# Designing a minibinder for a DUF4368 domain-containing protein

How can one small protein satisfy both the backbone hydrogen-bonding groups of an exposed strand and the nonpolar side chains of the helices beside it, with charged residues around the rim? This site on a DUF4368 domain-containing protein from Eubacteriales poses that problem.

Target sequence: MHYIRYDVLYAYVLVRLQYWSMLAQKDEDKLLKRLLNASDRERNSAKKKQAAELKKAEKRKAEVDGLFAKMYEDWSAGRITEYNFNMLSEKYQNEQKELETKIRQLHETMEAAVQTAADAEKWIALMKQYVNPVELTAELLNTLIEKITVHEAVKGEDGSREQEVEIYYRFIGKID

Starting binder, 63 residues: GIEIFHPGNPEVIFDGNKARIIYEKNGKIYEKEFEIKSPKDYVNIFRELELAAIEVEKEKEKQ

Predicted structure:
């Protein structure tokens, strides 16, 4: 059976941390360069998605603002009843509020985009505290790892099932 | 930083002395929380993550 077993998963995580510990001790500059390259790839992908969502939200906000102004003109001209004006006004105001919140959150996320070099240096300094770890401990994992994701099994060439594991490290995300 | 959760993919999230295992089965989100008191608890947590991955895989095979 080629499902990822818990003992293989434990060993894999430990071996990865041992590798990063060795690299942090022996060639810190190489590790830093590798962390910065990995972060640049993820940051560029997320930046494109967030910029597209921001542009879409801003366009819709401008459309809703225009629709609201048009509705006010129609009401002032007697073309819309007071009942319909109140109903539509509430709908447009709710959408405006939702869009303003979404736009603010997108700006905050894009501005909070990680200060990559400082975060990488912070993580390396923490990694250096753990020379050749021999087991996973609460201190080690909580200091260095945020989460681990197990991906859907993929059928290998020999018909076996293989599952990929992703380790998300604190501050820096994925390295590989 | 905050990571985007991938629905359907089992994951474990570490937060202080706690770990949370989150996975999706039949469109429903399941979450289990474990307290970490000793290093051996991580073996059990990884075992629970394995079990979640098996559960998700079995449901996909039933389609």

The binder pairs its first strand with target residues E146 to V150 and lays its helix across the neighboring surface. All structures and effects on binding described here are computed, not measured. Each mutant is made from and compared with the reference, the best design so far.

1. Binder helix residue F46 rests against target Y6, L9, Y10, L136 and I148. What does F46A do? Result: Predicted binding is greatly reduced, and the mutant has no reliable pose. A methyl group probably cannot fill the hydrophobic space that the phenyl ring occupies.

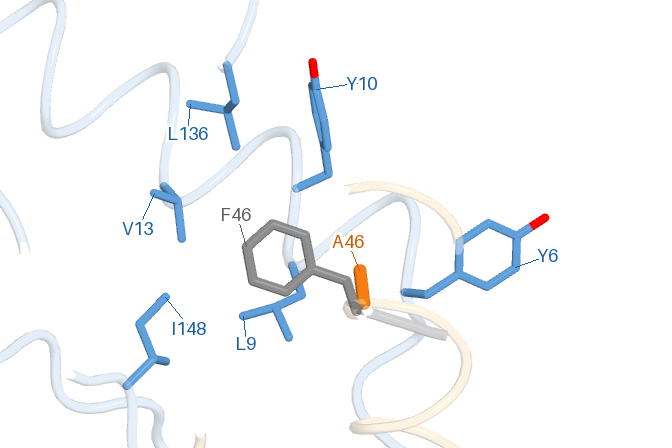
F46A is overlaid on the reference pose, with the old side chain gray, the new one orange, and target Y6, L9, Y10, V13, L136 and I148 blue. Throughout, dashed lines are the polar contacts of just the one model drawn; some don't hold up in repeat predictions, and the text doesn't count them.

2. In the binder's first strand, P10 hydrogen-bonds backbone to backbone with target V150, while helix residue P39 grazes target L136. How does P10V+P39S fare? Result: It ranks better and becomes the reference. Both positions keep their contacts, and binder N9 trades a hydrogen bond to target H151 for one to the E152 backbone, also packing against T149. Valine may suit the strand better than proline, although this mutant does not separate the substitutions.

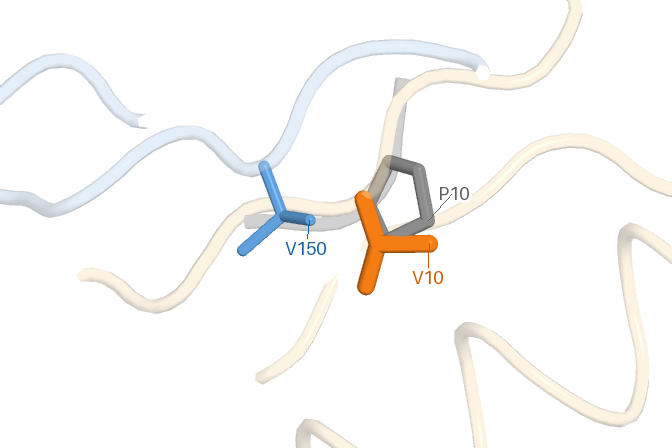
P10V is shown with target V150.

3. Binder strand residue E11 lies against target K147 and T149, forming a salt bridge with the first and a hydrogen bond with the second. What follows from E11D? Result: Predicted binding is improved, and D11 is carried forward. Aspartate keeps both polar interactions and the packing on T149, while binder E3 and K58 gain contact with target Y168 and Y3, respectively. The shorter side chain may give up less freedom on binding.

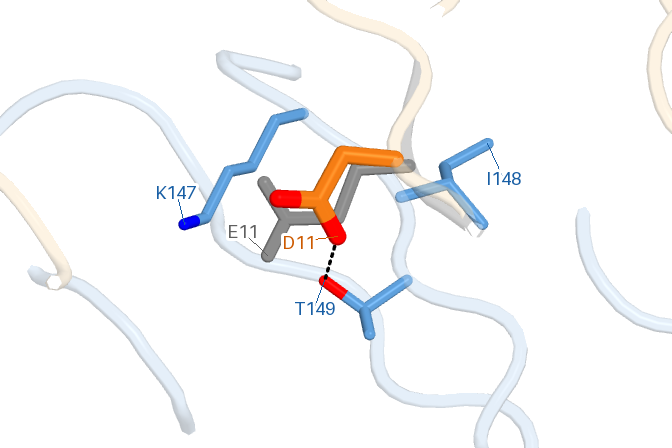
E11D is shown with target K147, I148 and T149.

4. Binder V10 meets target V150 through backbone pairing. What happens with V10W? Result: The mutant ranks far worse. Tryptophan keeps the backbone bond and reaches target I4, but the binder shifts, and its D11 and V12 lose their packing on target T149 and I148. Accommodating the bulky indole seems to disturb the fit along the strand.

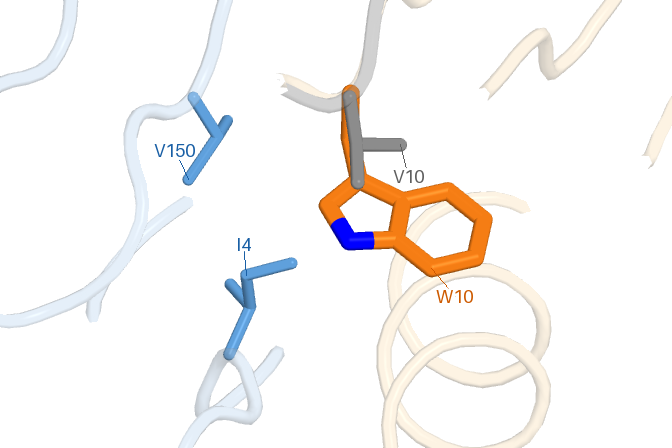
V10W is shown with target I4 and V150.

5. Binder loop residue N9 touches target T149 and H151 and hydrogen-bonds to H151 and the E152 backbone; binder S39 brushes target E135 and L136. How does N9S+S39P compare? Result: Predicted binding is sharply reduced. S9 retains only the H151 hydrogen bond, and P39 has no lasting contact. Serine may be too short to replace asparagine here, though the restored proline could also contribute.

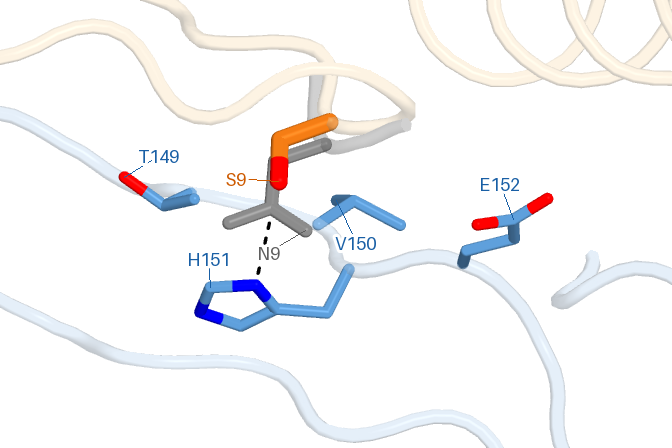
N9S is shown with target T149, V150, H151 and E152.

6. Near the end of the binder helix, K58 leans on target Y3, while E61 hydrogen-bonds to that tyrosine and forms a salt bridge with target R161. What does K58L+E61L do? Result: It ranks far worse and cannot be placed with confidence. Leucine cannot supply the glutamate's polar interactions, which may matter on this rim, but either substitution could be responsible.

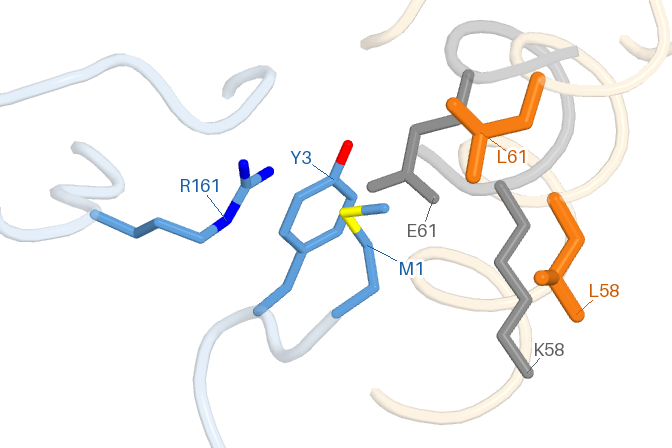
K58L and E61L are shown with target M1, Y3 and R161.

7. Binder loop residue E3 contacts target Y168, strand residue V12 pairs with and packs against target I148, and helix residue I54 touches target Y3. What is the effect of E3H+V12E+I54V? Result: Predicted binding is greatly reduced, with no dependable pose. Placing a carboxylate against nonpolar I148 is a plausible cause, although V12E is not tested alone.

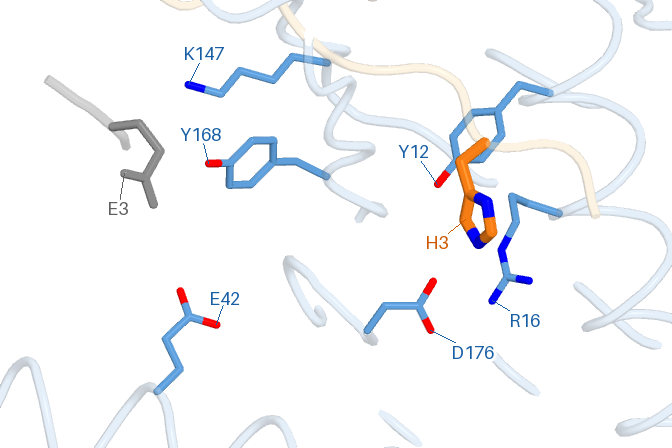
E3H is overlaid on the reference pose with target Y12, R16, E42, K147, Y168 and D176.

8. Binder N9 engages target T149, H151 and E152. Binder strand residue F14 sits against target L141, I145 and I148, its backbone bonded to E146 and R170. How does N9Q+F14W fare? Result: The mutant ranks far worse, and its placement is uncertain. Both substitutions enlarge a side chain while keeping its general chemistry, so at least one site may have little room to spare.

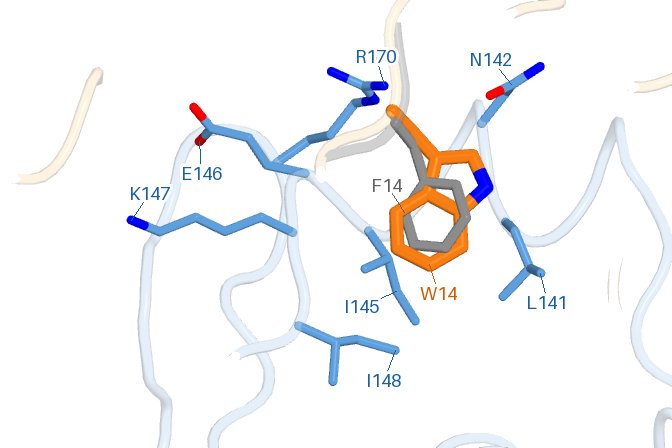
F14W is shown with target L141, N142, I145, E146, K147, I148 and R170.

9. Y30, in the binder's third strand, has no persistent contact with the target. What does Y30I do? Result: Predicted binding is essentially unchanged, and the reference keeps Y30. Isoleucine also stays clear of the target, and both residues probably suit the strand.

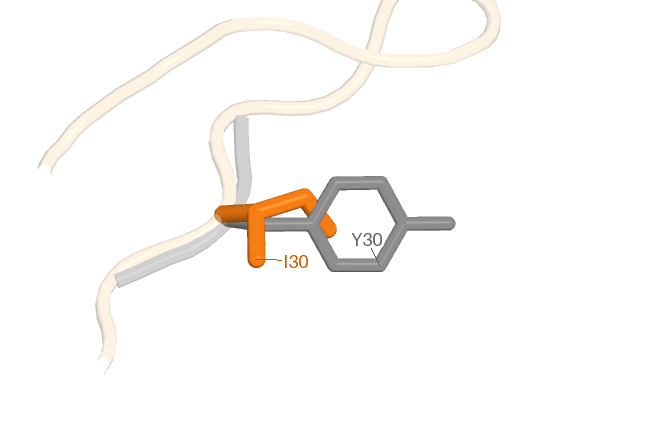
Y30I is shown, with no target residue near enough to draw.

10. Binder E3 touches target Y168; on the binder helix, S39 skims target E135 and L136, and L49 rests on target L9 and V150. What follows from E3Y+S39F+L49V? Result: This combination ranks far worse and yields no trustworthy pose. Valine might leave a gap at position 49, or a new aromatic ring might crowd its neighbors; the effects cannot be separated.

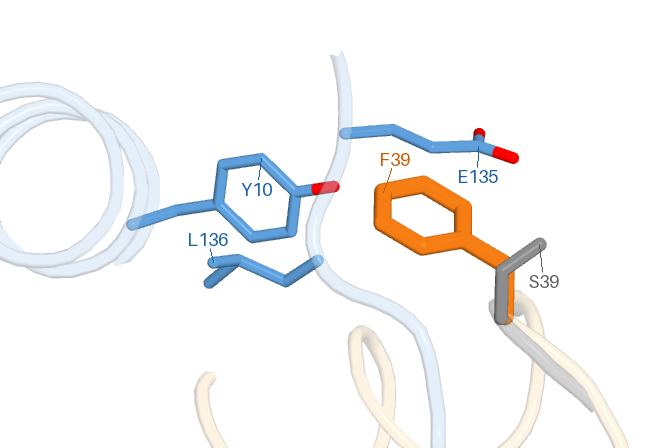
S39F is overlaid on the reference pose with target Y10, E135 and L136.

11. Binder D15, in the first strand, lightly touches target R170, loop residue I36 grazes target A138, and third-strand I29 has no regular target partner. How does D15E+I29V+I36V compare? Result: Predicted binding is improved, and all three substitutions enter the reference. E15 brushes target N142 as well as R170, the valines add no contacts, and binder E3 leaves target Y168. These small changes do not explain the gain.

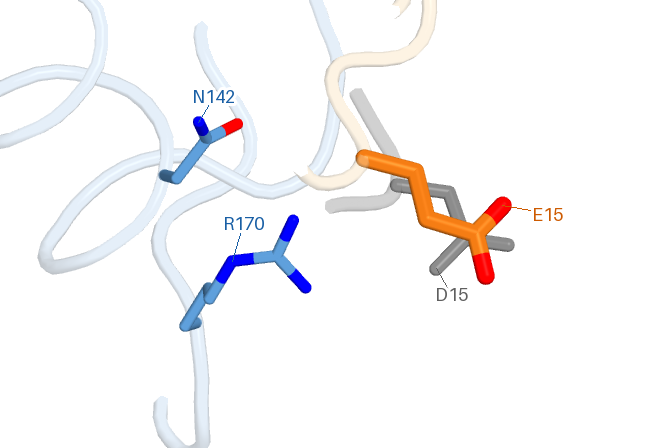
D15E is shown with target N142 and R170.

12. Binder F14 nestles among target L141, I145 and I148, and binder E61 pairs with the charge of target R161. What happens with F14Y+E61A? Result: The mutant ranks far worse, with no reliable placement. Tyrosine may push a hydroxyl into nonpolar surroundings, while alanine cannot form the salt bridge. Either could account for the loss.

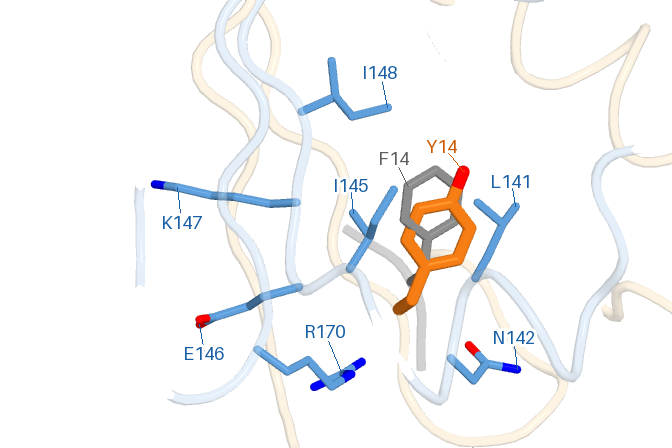
F14Y is overlaid on the reference pose with target L141, N142, I145, E146, K147, I148 and R170.

13. Binder D11 packs against and hydrogen-bonds to target T149. Binder helix residue K60 forms a salt bridge with target E152 and bonds to the A153 backbone. What does D11Q+K60N do? Result: Predicted binding is reduced. Q11 keeps the hydrogen bond without the packing, N60 only just reaches E152, and binder E57 loses contact with A153. The missing charge pair and a looser strand fit may both contribute.

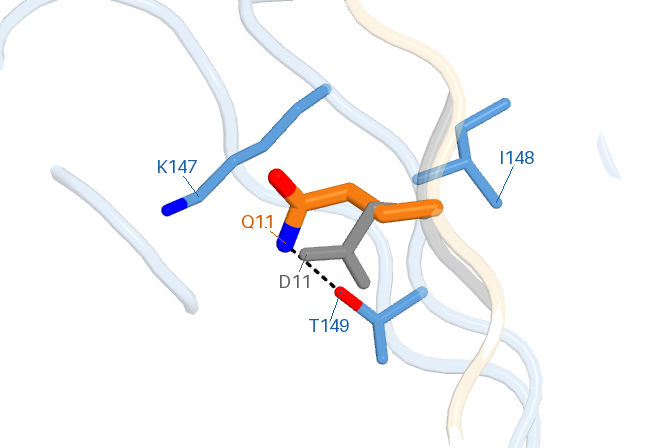
D11Q is shown with target K147, I148 and T149.

14. K25, in the binder's second strand, makes no sustained target contact. How does K25I fare? Result: It ranks about the same and is not kept. I25 likewise finds no partner, which probably explains the tolerance, although binder F46 loses contact with target V13 and binder K60 its bond to target A153.

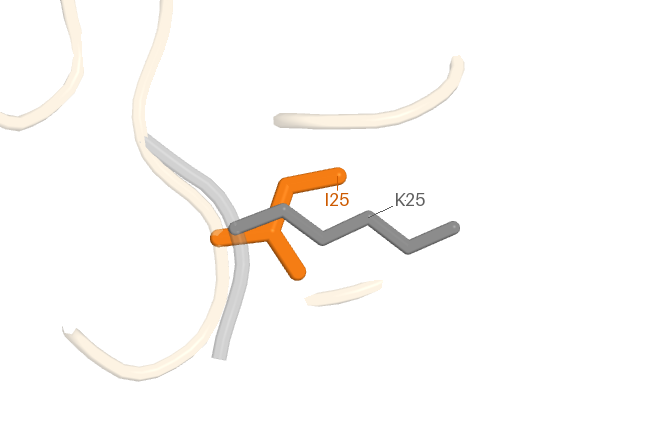
K25I is shown, with no target residue within drawing range.

15. Binder V10 pairs with the backbone of target V150, whereas binder Y30 lies off the interface. What is the effect of V10P+Y30I? Result: Predicted binding is greatly reduced. P10 still bonds to V150, but binder G8 loses its backbone bond to target E152, and binder N9 its packing on target T149. Since Y30I alone makes little difference in mutant 9, proline is the likely cause, perhaps because its ring constrains the adjoining loop.

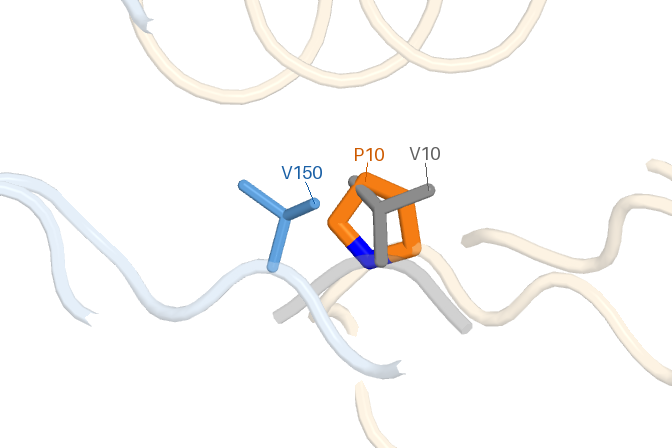
V10P is shown with target V150.

16. Binder D11 engages target T149, and binder E15 grazes target N142 and R170. Mid-helix, binder E50 lies against target R5 and Y6 and hydrogen-bonds to the Y6 backbone. What follows from D11S+E15Q+E50K? Result: The mutant ranks far worse. S11 keeps the T149 hydrogen bond and Q15 bonds through its backbone to N142, but K50 merely brushes target L9. Lysine cannot accept a hydrogen bond as glutamate does and may be repelled by R5, though the other substitutions could share the blame.

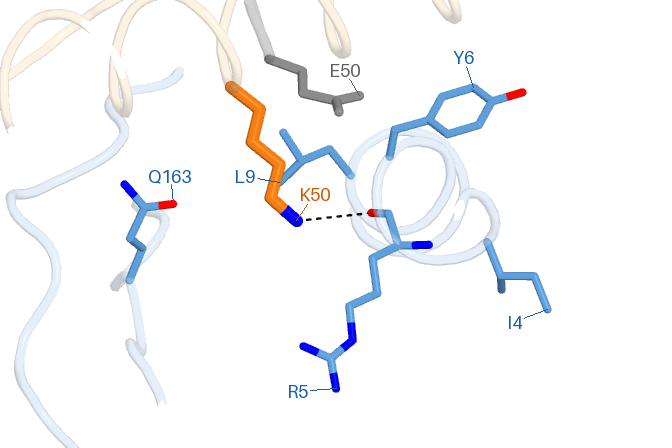
E50K is shown with target I4, R5, Y6, L9 and Q163.

17. Binder N44 sits in the helix without consistently touching the target. What does N44R do? Result: Predicted binding is about unchanged, so N44 stays. Arginine gains no stable contact, presumably because it faces solvent. Binder F46 again loses its contact with target V13 at little apparent cost.

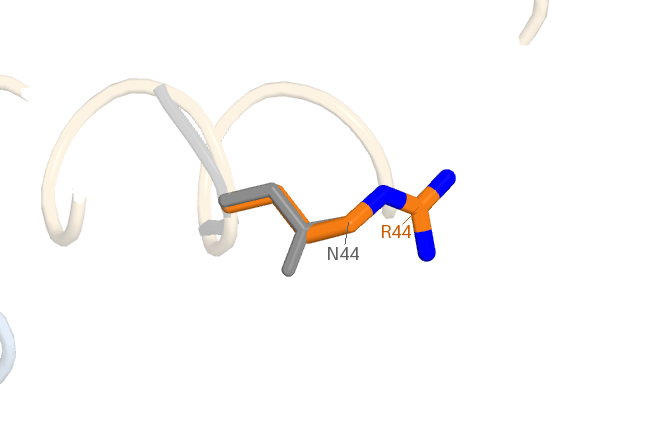
N44R is shown, with no target residue close enough to include.

18. Binder D11 contacts target T149, binder L49 covers target L9 and V150, and binder E50 meets target R5 and Y6. How does D11T+L49Q+E50L compare? Result: It ranks far worse and adopts a different pose. T11 has no steady partner, Q49 grazes target R16, and L50 settles on target V15 and Y19. Reversing the nonpolar and polar pattern at positions 49 and 50 plausibly spoils the helix's match to its original site.

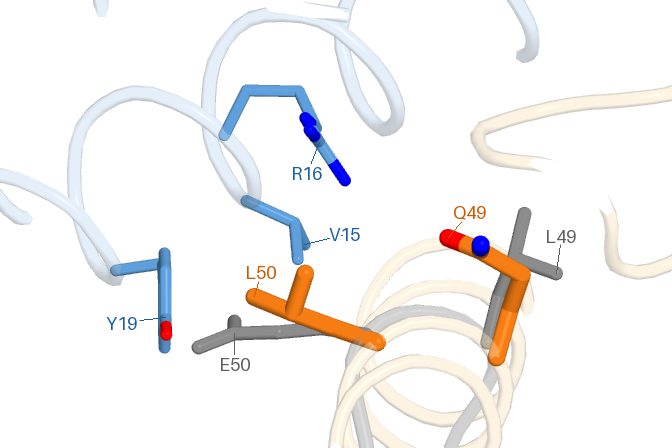
L49Q and E50L are shown with target V15, R16 and Y19, with the reference binder overlaid on the mutant's pose.

19. Binder E50 packs against target R5 and Y6 and bonds to the Y6 backbone, while binder E61 forms a salt bridge with target R161. What happens with E50R+E61D? Result: Predicted binding is strongly reduced. R50 instead touches target L9 and hydrogen-bonds to Q163, binder L49 loses its packing on L9, and D61 has no lasting contact. Arginine probably cannot fill glutamate's role, and aspartate may be too short to reach R161.

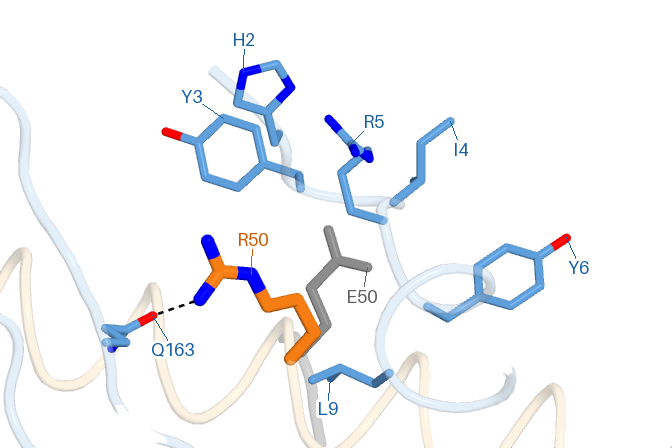
E50R is shown with target H2, Y3, I4, R5, Y6, L9 and Q163.

The best design overall is mutant 11, which carries P10V+E11D+D15E+I29V+I36V+P39S. It ranks far better than the starting binder, and its interface is predicted with confidence.

Final binder: GIEIFHPGNVDVIFEGNKARIIYEKNGKVYEKEFEVKSSKDYVNIFRELELAAIEVEKEKEKQ

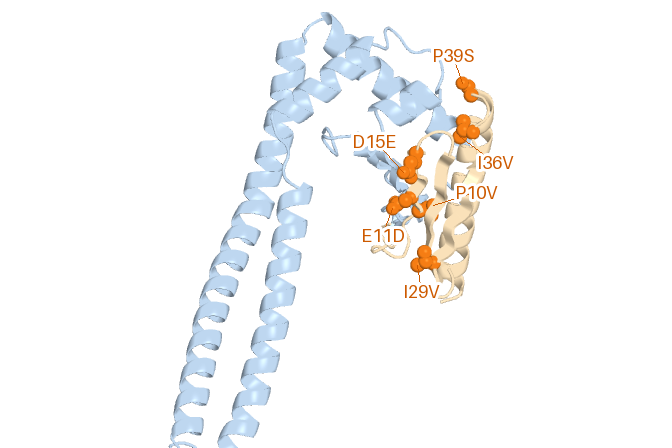
The final complex is shown with the target pale blue, the binder pale orange, and side chains that differ from the start as orange spheres.

What does this target want from a binder? The predictions favor, first, a strand paired with the target's backbone from E146 to E152, through binder G8, V10, V12 and F14. Valine is preferred to proline or tryptophan at position 10, and aspartate to glutamate at position 11, beside target T149. Asparagine at position 9 appears to fit the adjoining loop.

They also favor a closely fitted hydrophobic center. Binder F46, against target L9, Y10, L136 and I148, has the most direct support. Binder V12, F14 and L49 appear to need nonpolar side chains of their present size, though they are changed only alongside other positions. Binder Y42 and V43 extend the modelled patch but are untested.

At the rim, the favored design has glutamate at position 50 for the target Y6 backbone, lysine at 60 for target E152, and glutamates at 57 and 61 for target R161. Position 57 is untested, and the evidence for the others comes from combined substitutions. The predictions argue against shrinking F46, adding bulk or polarity to the hydrophobic center, and removing or reversing these rim charges. Binder positions 25, 30 and 44 tolerate the substitutions tried, with no predicted gain.